Antibody Fv design against a Planctomycetota acylphosphatase

The target was an acylphosphatase from Planctomycetota, possibly one domain of a larger protein. The site covered a helical stretch, a short loop and the edge of the strand that follows.

Target sequence: MSETHPQSECQRVVVFYAGTVQGVGFRATTKRIAKNHAVTGWVRNEDDGRVQLQTQGNTQAVDGFLGEIASTLAHRIETMTKQAAPVQQDESDFSIQRKLWMQKWSN

Starting Fv: VH: EVQLVESGGGLVQPGGSLRLSCAASEFLFDFYRLSWVRQAPGKGLEWVSVIIFFEYTFYADSVKGRFTISRDNSKNTLYLQMNSLRAEDTGVYYCARLRARKSGYWGQGTLVTVSS VL: DIQMTQSPSSLSASVGDRVTITCQASQDIGNFLNWYQQKPGKAPKLLIFDANKLQTGVPSRFSASGSGTDFTFTISSLQPEDIATYYCHQASSATLTFGQGTRLEIK

Here is the predicted structure of the unmutated complex.
């Protein structure tokens, strides 16, 4: 759906969170927060103990989403990195992801 | 080891402005929280503001809309711009890295006095 | 948002005494509570983090316990150098509120 408003530029970011971020409800909290913002993407645990977030939307939505994560989960996050990424076409929701090879072991 | 040094305090009339600076001896742009905490004479500690990752900023209700926290990574410096100052803003202002594991670095403070 | 109520507001004790200070949070903050010591004219010093973990270099006579809303800080055998004001500090949210402080004096 097209918007004629000049502020509707879409961006995607890849974010890594380190700290006490796995096994503490981080991914679930991130998904809940995503409902408050016009963003799509996913959040996943990494084998190295980090959490990866990928998310996209207009600049205001992405900044708002990341800011609410920072506010809500500040007590868990020791470090964060953020990188730009190409926008994904046909992404319509925000989900919790697992690496493919580990899907048979989770639950 | 990180050392933090505040400056920019002084005497100012109500409604005036001041900018506080906090210089670090080492790198400030890591991913830890950088905060301002104040203490009125003879009173307890009061958190004022924090800047977290990529300049996400949060403020105590008592200063919201009047104070602005910022950082300049090229100068390794944290700032607090204080506008519309009131008598209750009087106190020693500390910059601090709070909630860092194995660390809790504080400066020595700079005195701000708001008096007519 | 989160209020921290600290008791007592002042305390007088003898060298060698066991000293106990309590802190209550207005809502569940898990274990995200710190204890600070502040001596007159000095910046605060972190003693305890994550409710019960001793900061590096802090003497073992200092300890703390608690979770949720009720927290306790203890000095097992008071020393003259422990004259200070002690603060609890919640780190559960971005609003990093402190208790009112407990001024500790030696008889």
């Amino acid at each position: 759906m097209s918007e004629t408003h000049p502020q509707s530029e879409c961006q995607r970011v890849v974010v890594f969170y380190a700290g006490t971020v796995q096994g503490v409800g981080f991914r679930a909290t991130t998904k809940r927060i995503a409902k408050n913002h016009a963003v799509t993407g996913w959040v996943r645990n990494e084998d190295d103990g980090r959490v990866q977030l990928q998310t996209q939307g207009n600049t205001q939505a992405v900044d708002g989403f990341l800011g609410e994560i920072a506010s809500t989960l500040a007590h868990r996050i020791e470090t964060m990195t953020k990188q730009a990424a190409p926008v994904q076409q046909d992404e319509s929701d925000f989900s919790i992801q697992r690496k493919l090879w580990m899907q048979k072991w989770s639950n | 080891e990180v050392q933090l040094v505040e400056s920019g305090g002084g005497l100012v009339q109500p409604g005036g402005s001041l900018r506080l600076s906090c210089a670090a001896s080492e790198f400030l742009f890591d991913f830890y929280r950088l905060s301002w905490v104040r203490q009125a004479p003879g009173k307890g500690l009061e958190w004022v503001s924090v800047i977290i990752f990529f300049e996400y900023t949060f403020y105590a209700d008592s200063v919201k809309g009047r104070f602005t926290i910022s950082r300049d990574n090229s100068k390794n410096t944290l700032y607090l711009q204080m506008n519309s100052l009131r008598a209750e803003d009087t106190g020693v202002y500390y910059c601090a890295r709070l909630r860092a594991r194995k660390s809790g670095y504080w400066g020595q403070g700079t005195l701000v006095t708001v008096s007519s | 948002d989160i209020q921290m109520t600290q008791s007592p507001s002042s305390l007088s004790a003898s060298v060698g005494d066991r000293v106990t200070i309590t802190c209550q949070a207005s809502q569940d903050i898990g274990n995200f509570l710190n204890w600070y010591q502040q001596k007159p004219g000095k910046a605060p010093k972190l003693l305890i983090f994550d409710a019960n973990k001793l900061q590096t270099g802090v003497p073992s006579r200092f300890s703390a316990s608690g979770s949720g809303t009720d927290f306790t800080f203890t000095i097992s055998s008071l020393q003259p150098e422990d004259i200070a004001t002690y603060y609890c500090h919640q780190a559960s949210s971005a609003t990093l509120t402190f208790g009112q402080g407990t001024r500790l004096e030696i008889k």

Structures and outcomes alike came from computational prediction, and nothing was measured in an assay. Numbering is sequential along each chain. Fv residues are labelled VH or VL, and unlabelled residues belong to the target.

The helical part of the site ran from Asp63 to Arg76, with Ile77 leading into the strand from Glu78 to Lys82. In the starting model, CDR-H2 residues VH Phe53, Tyr56 and Phe58 lay across the helix and Met80, while VH Arg33 hydrogen-bonded to the backbone of Ala74. VH Arg99 and VL Phe32 rested on His75. Each variant was compared with the baseline, the best design up to that point, and its swaps were kept only if it did better.

With VH Tyr56Glu and VH Phe58Leu, the modelled interface deteriorated. The tyrosine had covered Leu66, Gly67, Ala70 and Met80, and the phenylalanine had touched Ser71. The variant could not be placed reliably, but a carboxylate would be expected to suit that largely nonpolar patch poorly.

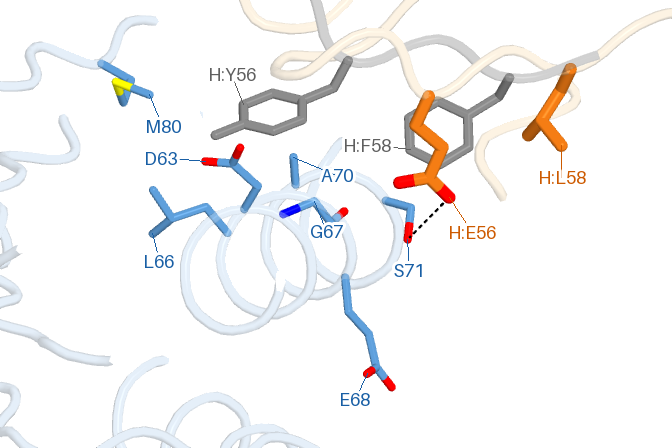
VH Tyr56Glu and Phe58Leu near target Leu66, Gly67, Ala70, Ser71 and Met80, with old side chains gray, new ones orange and target residues blue. Here and below, any dashes link polar atoms that lie close in one sampled model; the description keeps to bonds found in a majority of the models.

VH Phe53Asn with VL Ala94Val also made the modelled interface deteriorate. The ring had sat against Ala70, Ile77 and Met80, and the alanine against Ser71. With no dependable binding geometry, neither the polar amide nor the bulkier valine could be singled out.

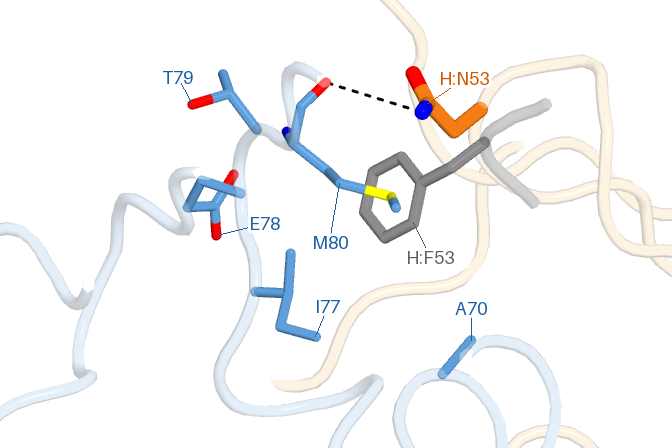
VH Phe53Asn with target Ala70, Ile77 and Met80.

The pairing of VH Ile52Gln and VH Arg99Ser led to a deterioration. The isoleucine had only grazed Ala70 and Ala74, while the arginine had leaned on His75. Both replacements offered less nonpolar surface, though the prediction was too uncertain to show their contacts.

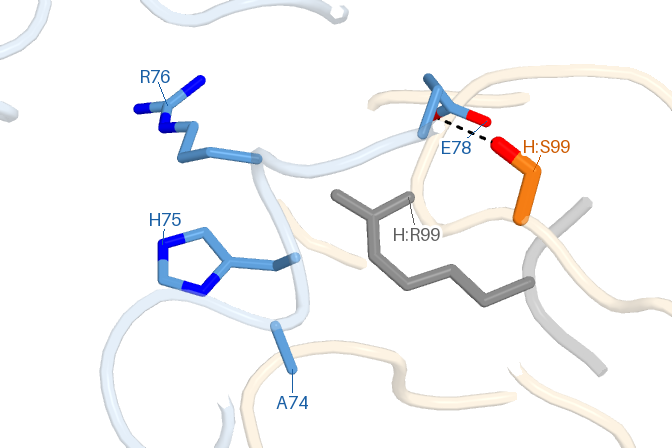
VH Arg99Ser with target Ala74, His75, Arg76 and Glu78.

After VH Phe54Arg and VH Phe58Leu, the modelled interface deteriorated and its orientation became unclear. VH Phe54 had made no lasting contact, whereas VH Phe58 had met Ser71. Both variants carrying VH Leu58 had fared poorly, hinting that the ring mattered, although each had a second swap.

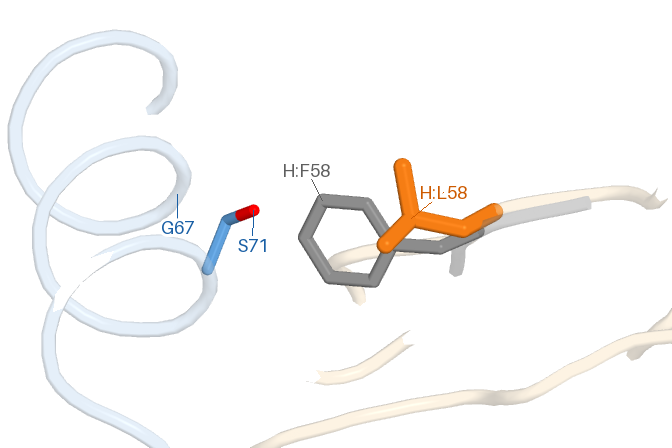
VH Phe58Leu with target Gly67 and Ser71.

VH Phe54Tyr and VH Arg99Val left the modelled interface essentially unchanged. VH position 54 stayed clear of the target, and the valine gave up the arginine's contact with His75, which therefore seemed dispensable.

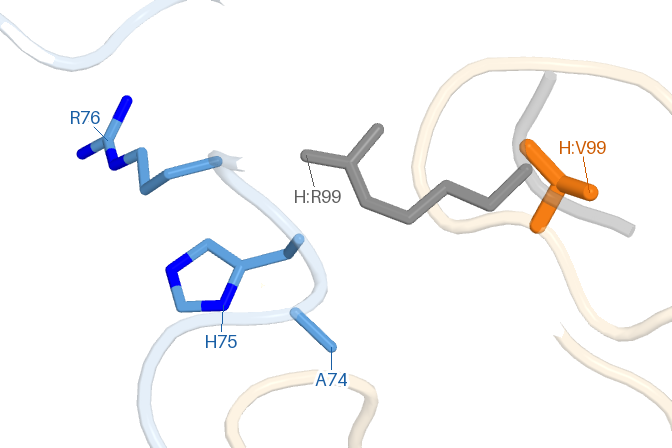
VH Arg99Val with target Ala74, His75 and Arg76.

Combining VH Phe31Tyr with VH Phe54Asp caused the modelled interface to deteriorate. Neither phenylalanine had touched the target consistently, and the variant had no trustworthy placement, so the contacts offered no explanation.

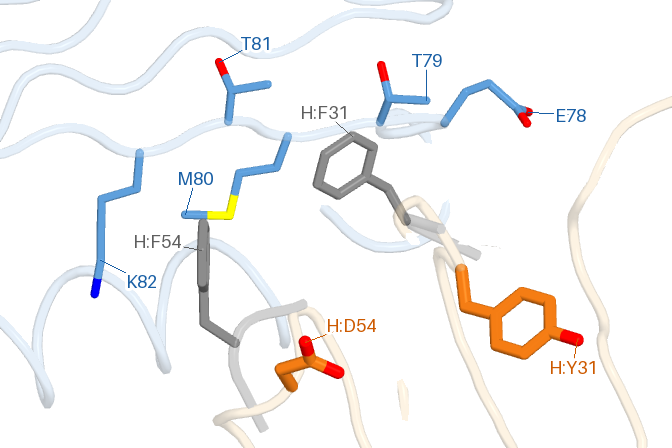
VH Phe31Tyr and Phe54Asp overlaid on the baseline pose, with target Glu78 through Lys82.

For VH Phe53Met plus VH Arg99Thr, the result was a deterioration. Methionine kept a hydrophobic side chain where the ring had met Ala70, Ile77 and Met80, and threonine shortened the one facing His75. The complex was too poorly defined to show which change was costly.

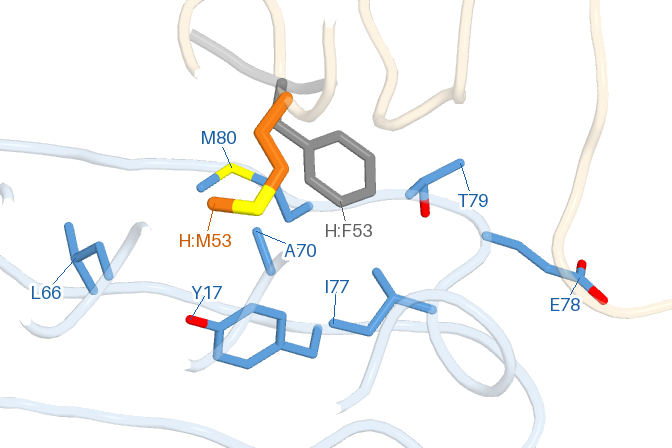
VH Phe53Met with target Ala70, Ile77 and Met80.

With VH Phe53Gly and VH Ala100Leu, the modelled interface improved, and this variant became the baseline. Glycine only brushed Met80, giving up most of the ring's contacts. In CDR-H3, where the alanine had been out of reach, leucine rested on Thr20 and made a backbone hydrogen bond to Glu78. VH Arg33 gained a main-chain hydrogen bond with Glu78, VH Ile52 settled on Ala74 and VH Phe58 on Ala70, while VL Ala94 left Ser71. Removing the ring may have let the Fv reseat against the strand, but the leucine could equally have driven the shift.

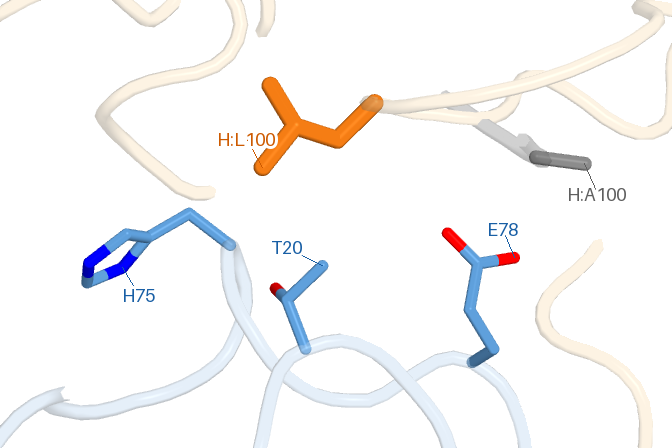
VH Ala100Leu with target Thr20, His75 and Glu78, the previous binder overlaid on the new pose.

Adding VH Tyr32Arg and VL Lys53Asn improved the modelled interface, and both were kept. Like the tyrosine, the arginine barely reached Glu78 and Thr79, and VL position 53 remained away from the target. Positive charge near Glu78 may have helped, though no new contact accounted for the gain.

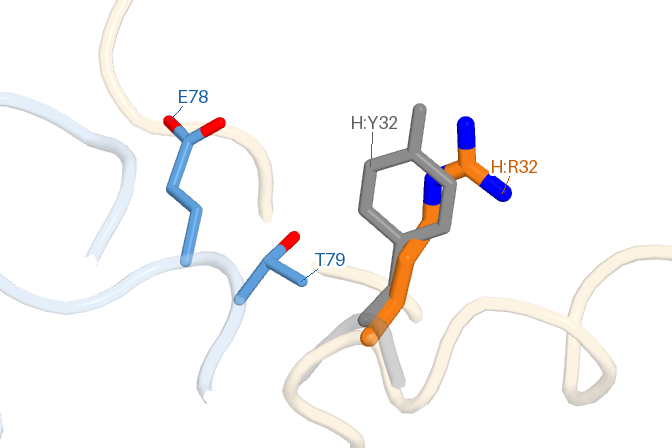
VH Tyr32Arg with target Glu78 and Thr79.

VH Arg33Trp together with VH Tyr56Arg made the modelled interface deteriorate sharply. The original arginine had bonded to the backbone at Ala74 and Glu78, and the tyrosine had covered the patch around Leu66 and Met80. No reliable arrangement emerged, plausibly because a bulky ring replaced a flexible hydrogen-bond donor while a charge replaced a nonpolar contact.

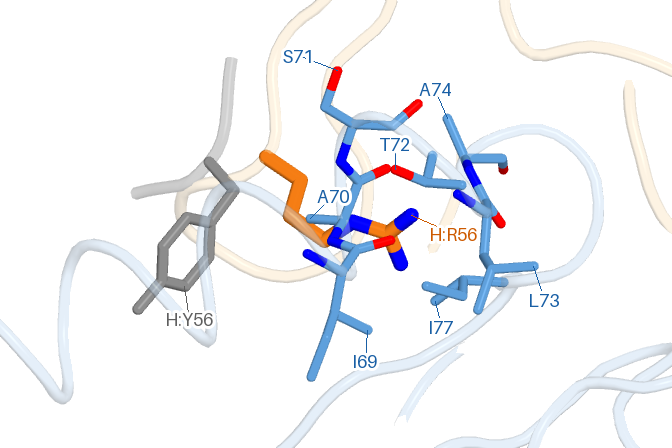
VH Tyr56Arg overlaid on the baseline pose, with target Ala70, Ser71, Ala74 and Ile77.

On introducing VH Glu55Met and VH Arg101Asn, the modelled interface deteriorated. The glutamate had formed a salt bridge with Lys82, despite lying near the like charge of Asp63, and the arginine had skimmed Thr20. Neither replacement held a contact, and VH Leu100 lost its hydrogen bond to Glu78. The missing polar links were a likely cause.

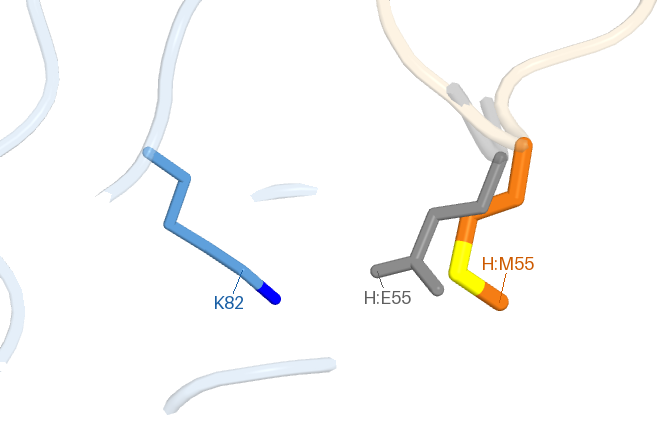
VH Glu55Met with target Lys82.

VH Tyr56Trp and VH Arg99Ser produced a large deterioration. Tryptophan covered the same four residues as tyrosine, and serine, like arginine, scarcely touched Glu78. The contacts did not explain the drop, although the larger indole may have fitted the helix surface less well.

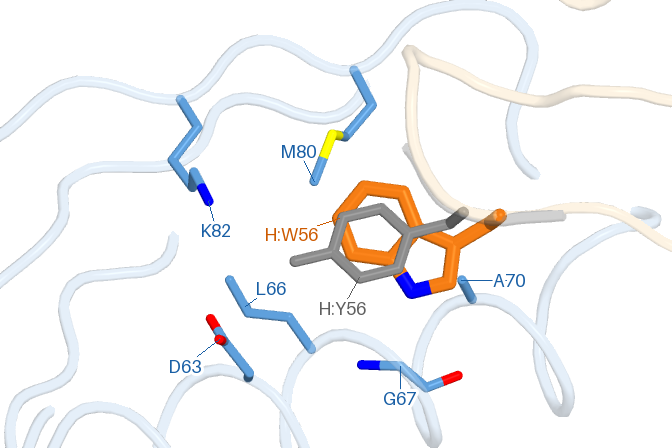
VH Tyr56Trp with target Leu66, Gly67, Ala70 and Met80.

When VH Phe31Tyr was paired with VL Ser93Gly, the modelled interface improved, giving a new baseline. VH position 31 by now rested on Thr81, and tyrosine preserved that contact. The glycine lightly touched Ala74 as well as His75, which the serine had grazed. VH Arg97 gained a salt bridge with Glu78, a possible source of the benefit, as VH Arg33 stopped pressing on that residue. The same tyrosine had appeared in a poorer variant, so its partner swap or the altered pose probably mattered.

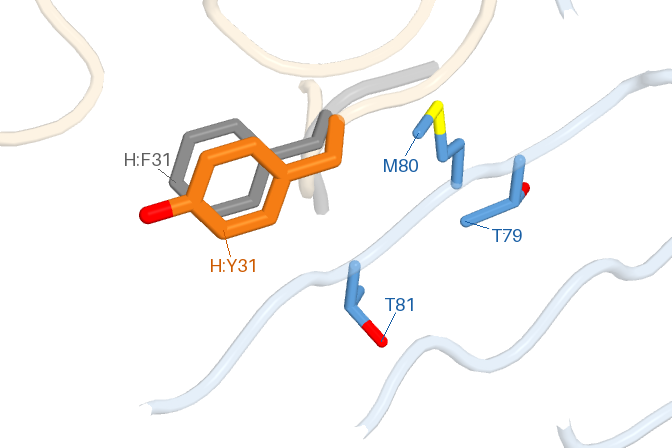
VH Phe31Tyr with target Thr79, Met80 and Thr81.

VH Arg33Lys and VL Leu96His improved the modelled interface and were carried forward. Lysine retained the hydrogen bonds to Ala74 and Glu78, added one to the Ile77 backbone and lay against Glu78. Its compact ammonium group probably suited the carbonyls exposed at the end of the helix. VL position 96 made no steady contact before or after, though an indirect effect remained possible, and VH Leu100 lost a contact with Arg76.

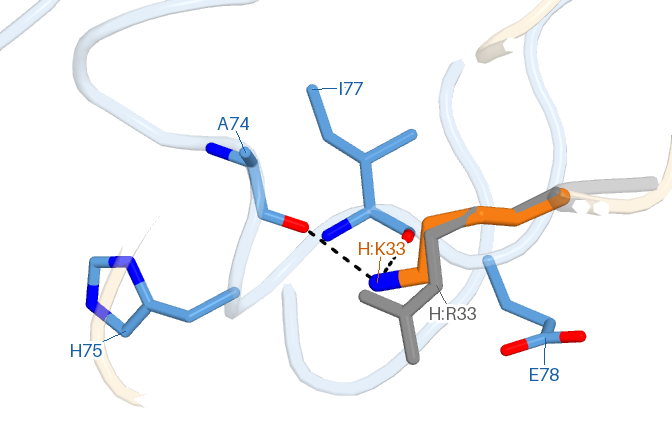
VH Arg33Lys with target Ala74, His75, Ile77 and Glu78.

With VH Asp30Ser and VH Tyr56Phe, the modelled interface held level. Serine lost the aspartate's faint touch on Thr79, and phenylalanine covered Leu66, Gly67, Ala70 and Met80 as before, suggesting that the hydroxyl added little.

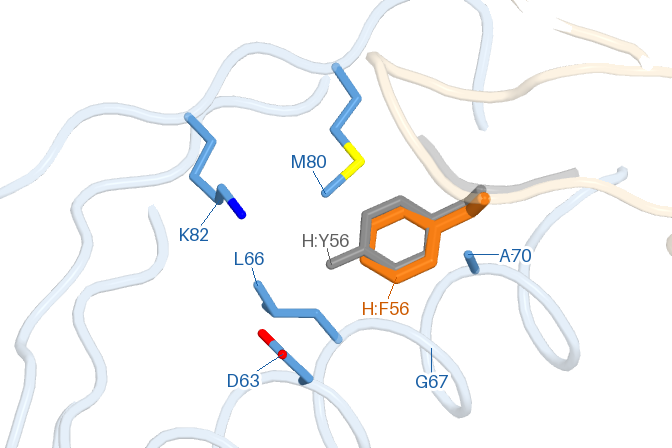
VH Tyr56Phe with target Leu66, Gly67, Ala70 and Met80.

VH Tyr56Phe alongside VL Ala91Asp made no appreciable difference. The ring kept its contacts, and aspartate, like alanine, stayed at the fringe of His75, apparently too loosely placed for its charge to count.

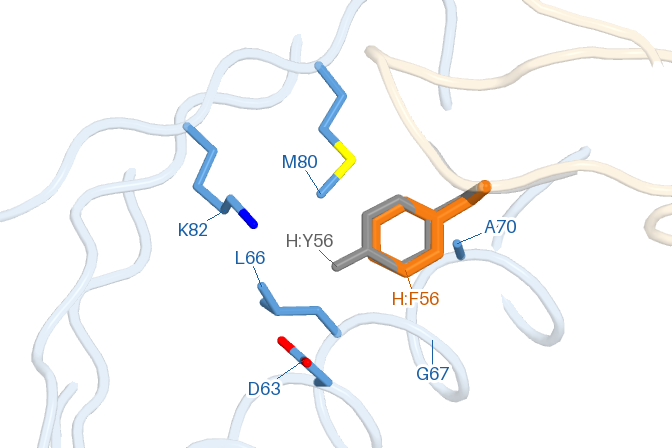
VH Tyr56Phe near target Asp63, Leu66, Ala70 and Met80.

Following VH Arg99Gly and VH Lys102Arg, the modelled interface was about the same. VH position 99 traded a marginal contact with Glu78 for one with His75, and VH position 102 stayed off the target. VH Arg32 gained a salt bridge with Glu78, without net benefit.

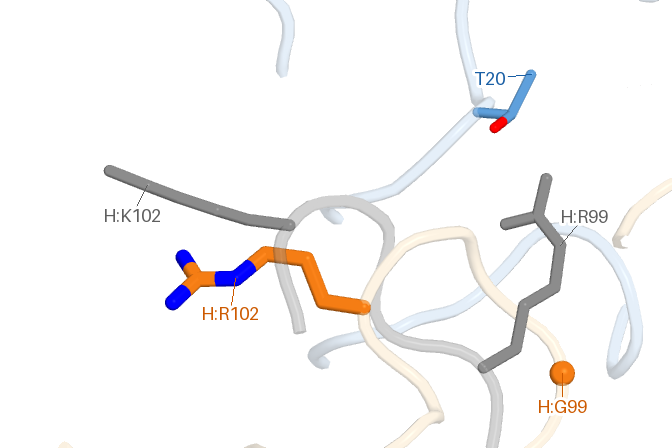
VH Arg99Gly and Lys102Arg with target Thr20.

VH Tyr56Phe with VL Ala91Ser left the modelled interface much as it was. Phenylalanine again reproduced the tyrosine's packing, and serine came no closer than a glancing contact with His75.

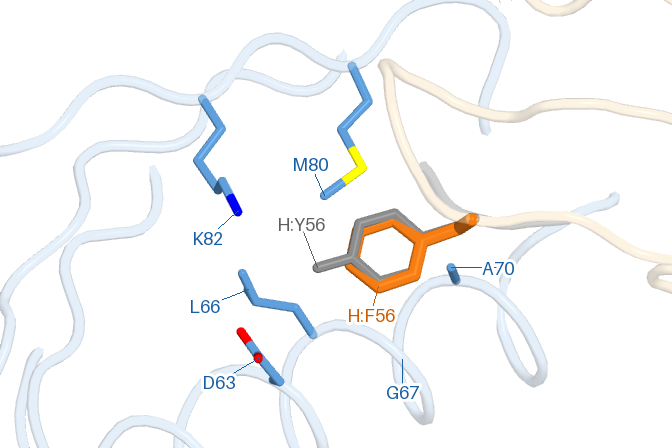
VH Tyr56Phe beside target Leu66, Gly67, Met80 and Lys82.

The best design overall carried VH Phe31Tyr, Tyr32Arg, Arg33Lys, Phe53Gly and Ala100Leu, with VL Lys53Asn, Ser93Gly and Leu96His. Its modelled interface was greatly improved over the start and was predicted with confidence.

Final Fv: VH: EVQLVESGGGLVQPGGSLRLSCAASEFLFDYRKLSWVRQAPGKGLEWVSVIIGFEYTFYADSVKGRFTISRDNSKNTLYLQMNSLRAEDTGVYYCARLRLRKSGYWGQGTLVTVSS VL: DIQMTQSPSSLSASVGDRVTITCQASQDIGNFLNWYQQKPGKAPKLLIFDANNLQTGVPSRFSASGSGTDFTFTISSLQPEDIATYYCHQASGATHTFGQGTRLEIK

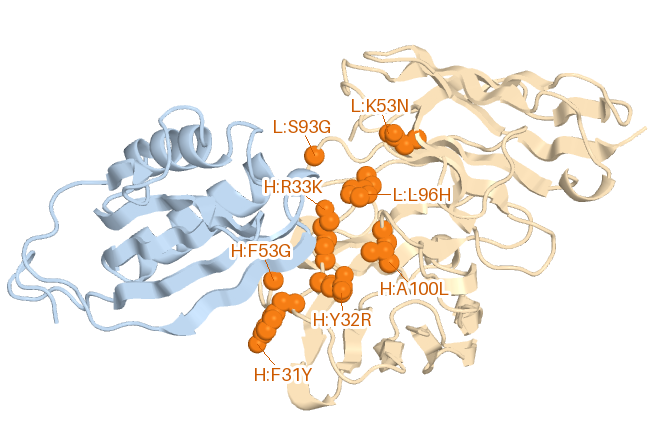
The final complex, with the target pale blue, the Fv pale orange and side chains that differ from the start as orange spheres.

The predictions favored a binder that combined nonpolar packing on the helix with hydrogen bonds to the backbone beyond it. VH position 56 suited tyrosine or phenylalanine over Leu66, Gly67, Ala70 and Met80, flanked by hydrophobic VH Ile52 on Ala74, Ile77 and Met80 and aromatic VH Phe58 on Ala70 and Ser71. VH position 33 suited a slender cation, with lysine bonding to the Ala74 and Ile77 backbone and pairing its main chain with Glu78. At the edges, acidic VH Glu55 met Lys82, VH Tyr31 rested on Thr81, VL Phe32 covered His75 and Arg76, and VL Ser92 made a backbone hydrogen bond to His75. Glycine at VH 53 and leucine at VH 100 were favored as a pair.

Since swaps always came in pairs, the cautions remained inferences. The predictions argued against a charge or tryptophan at VH 56, tryptophan at VH 33, leucine at VH 58, a charge at VH 54, and giving up the salt bridge to Lys82.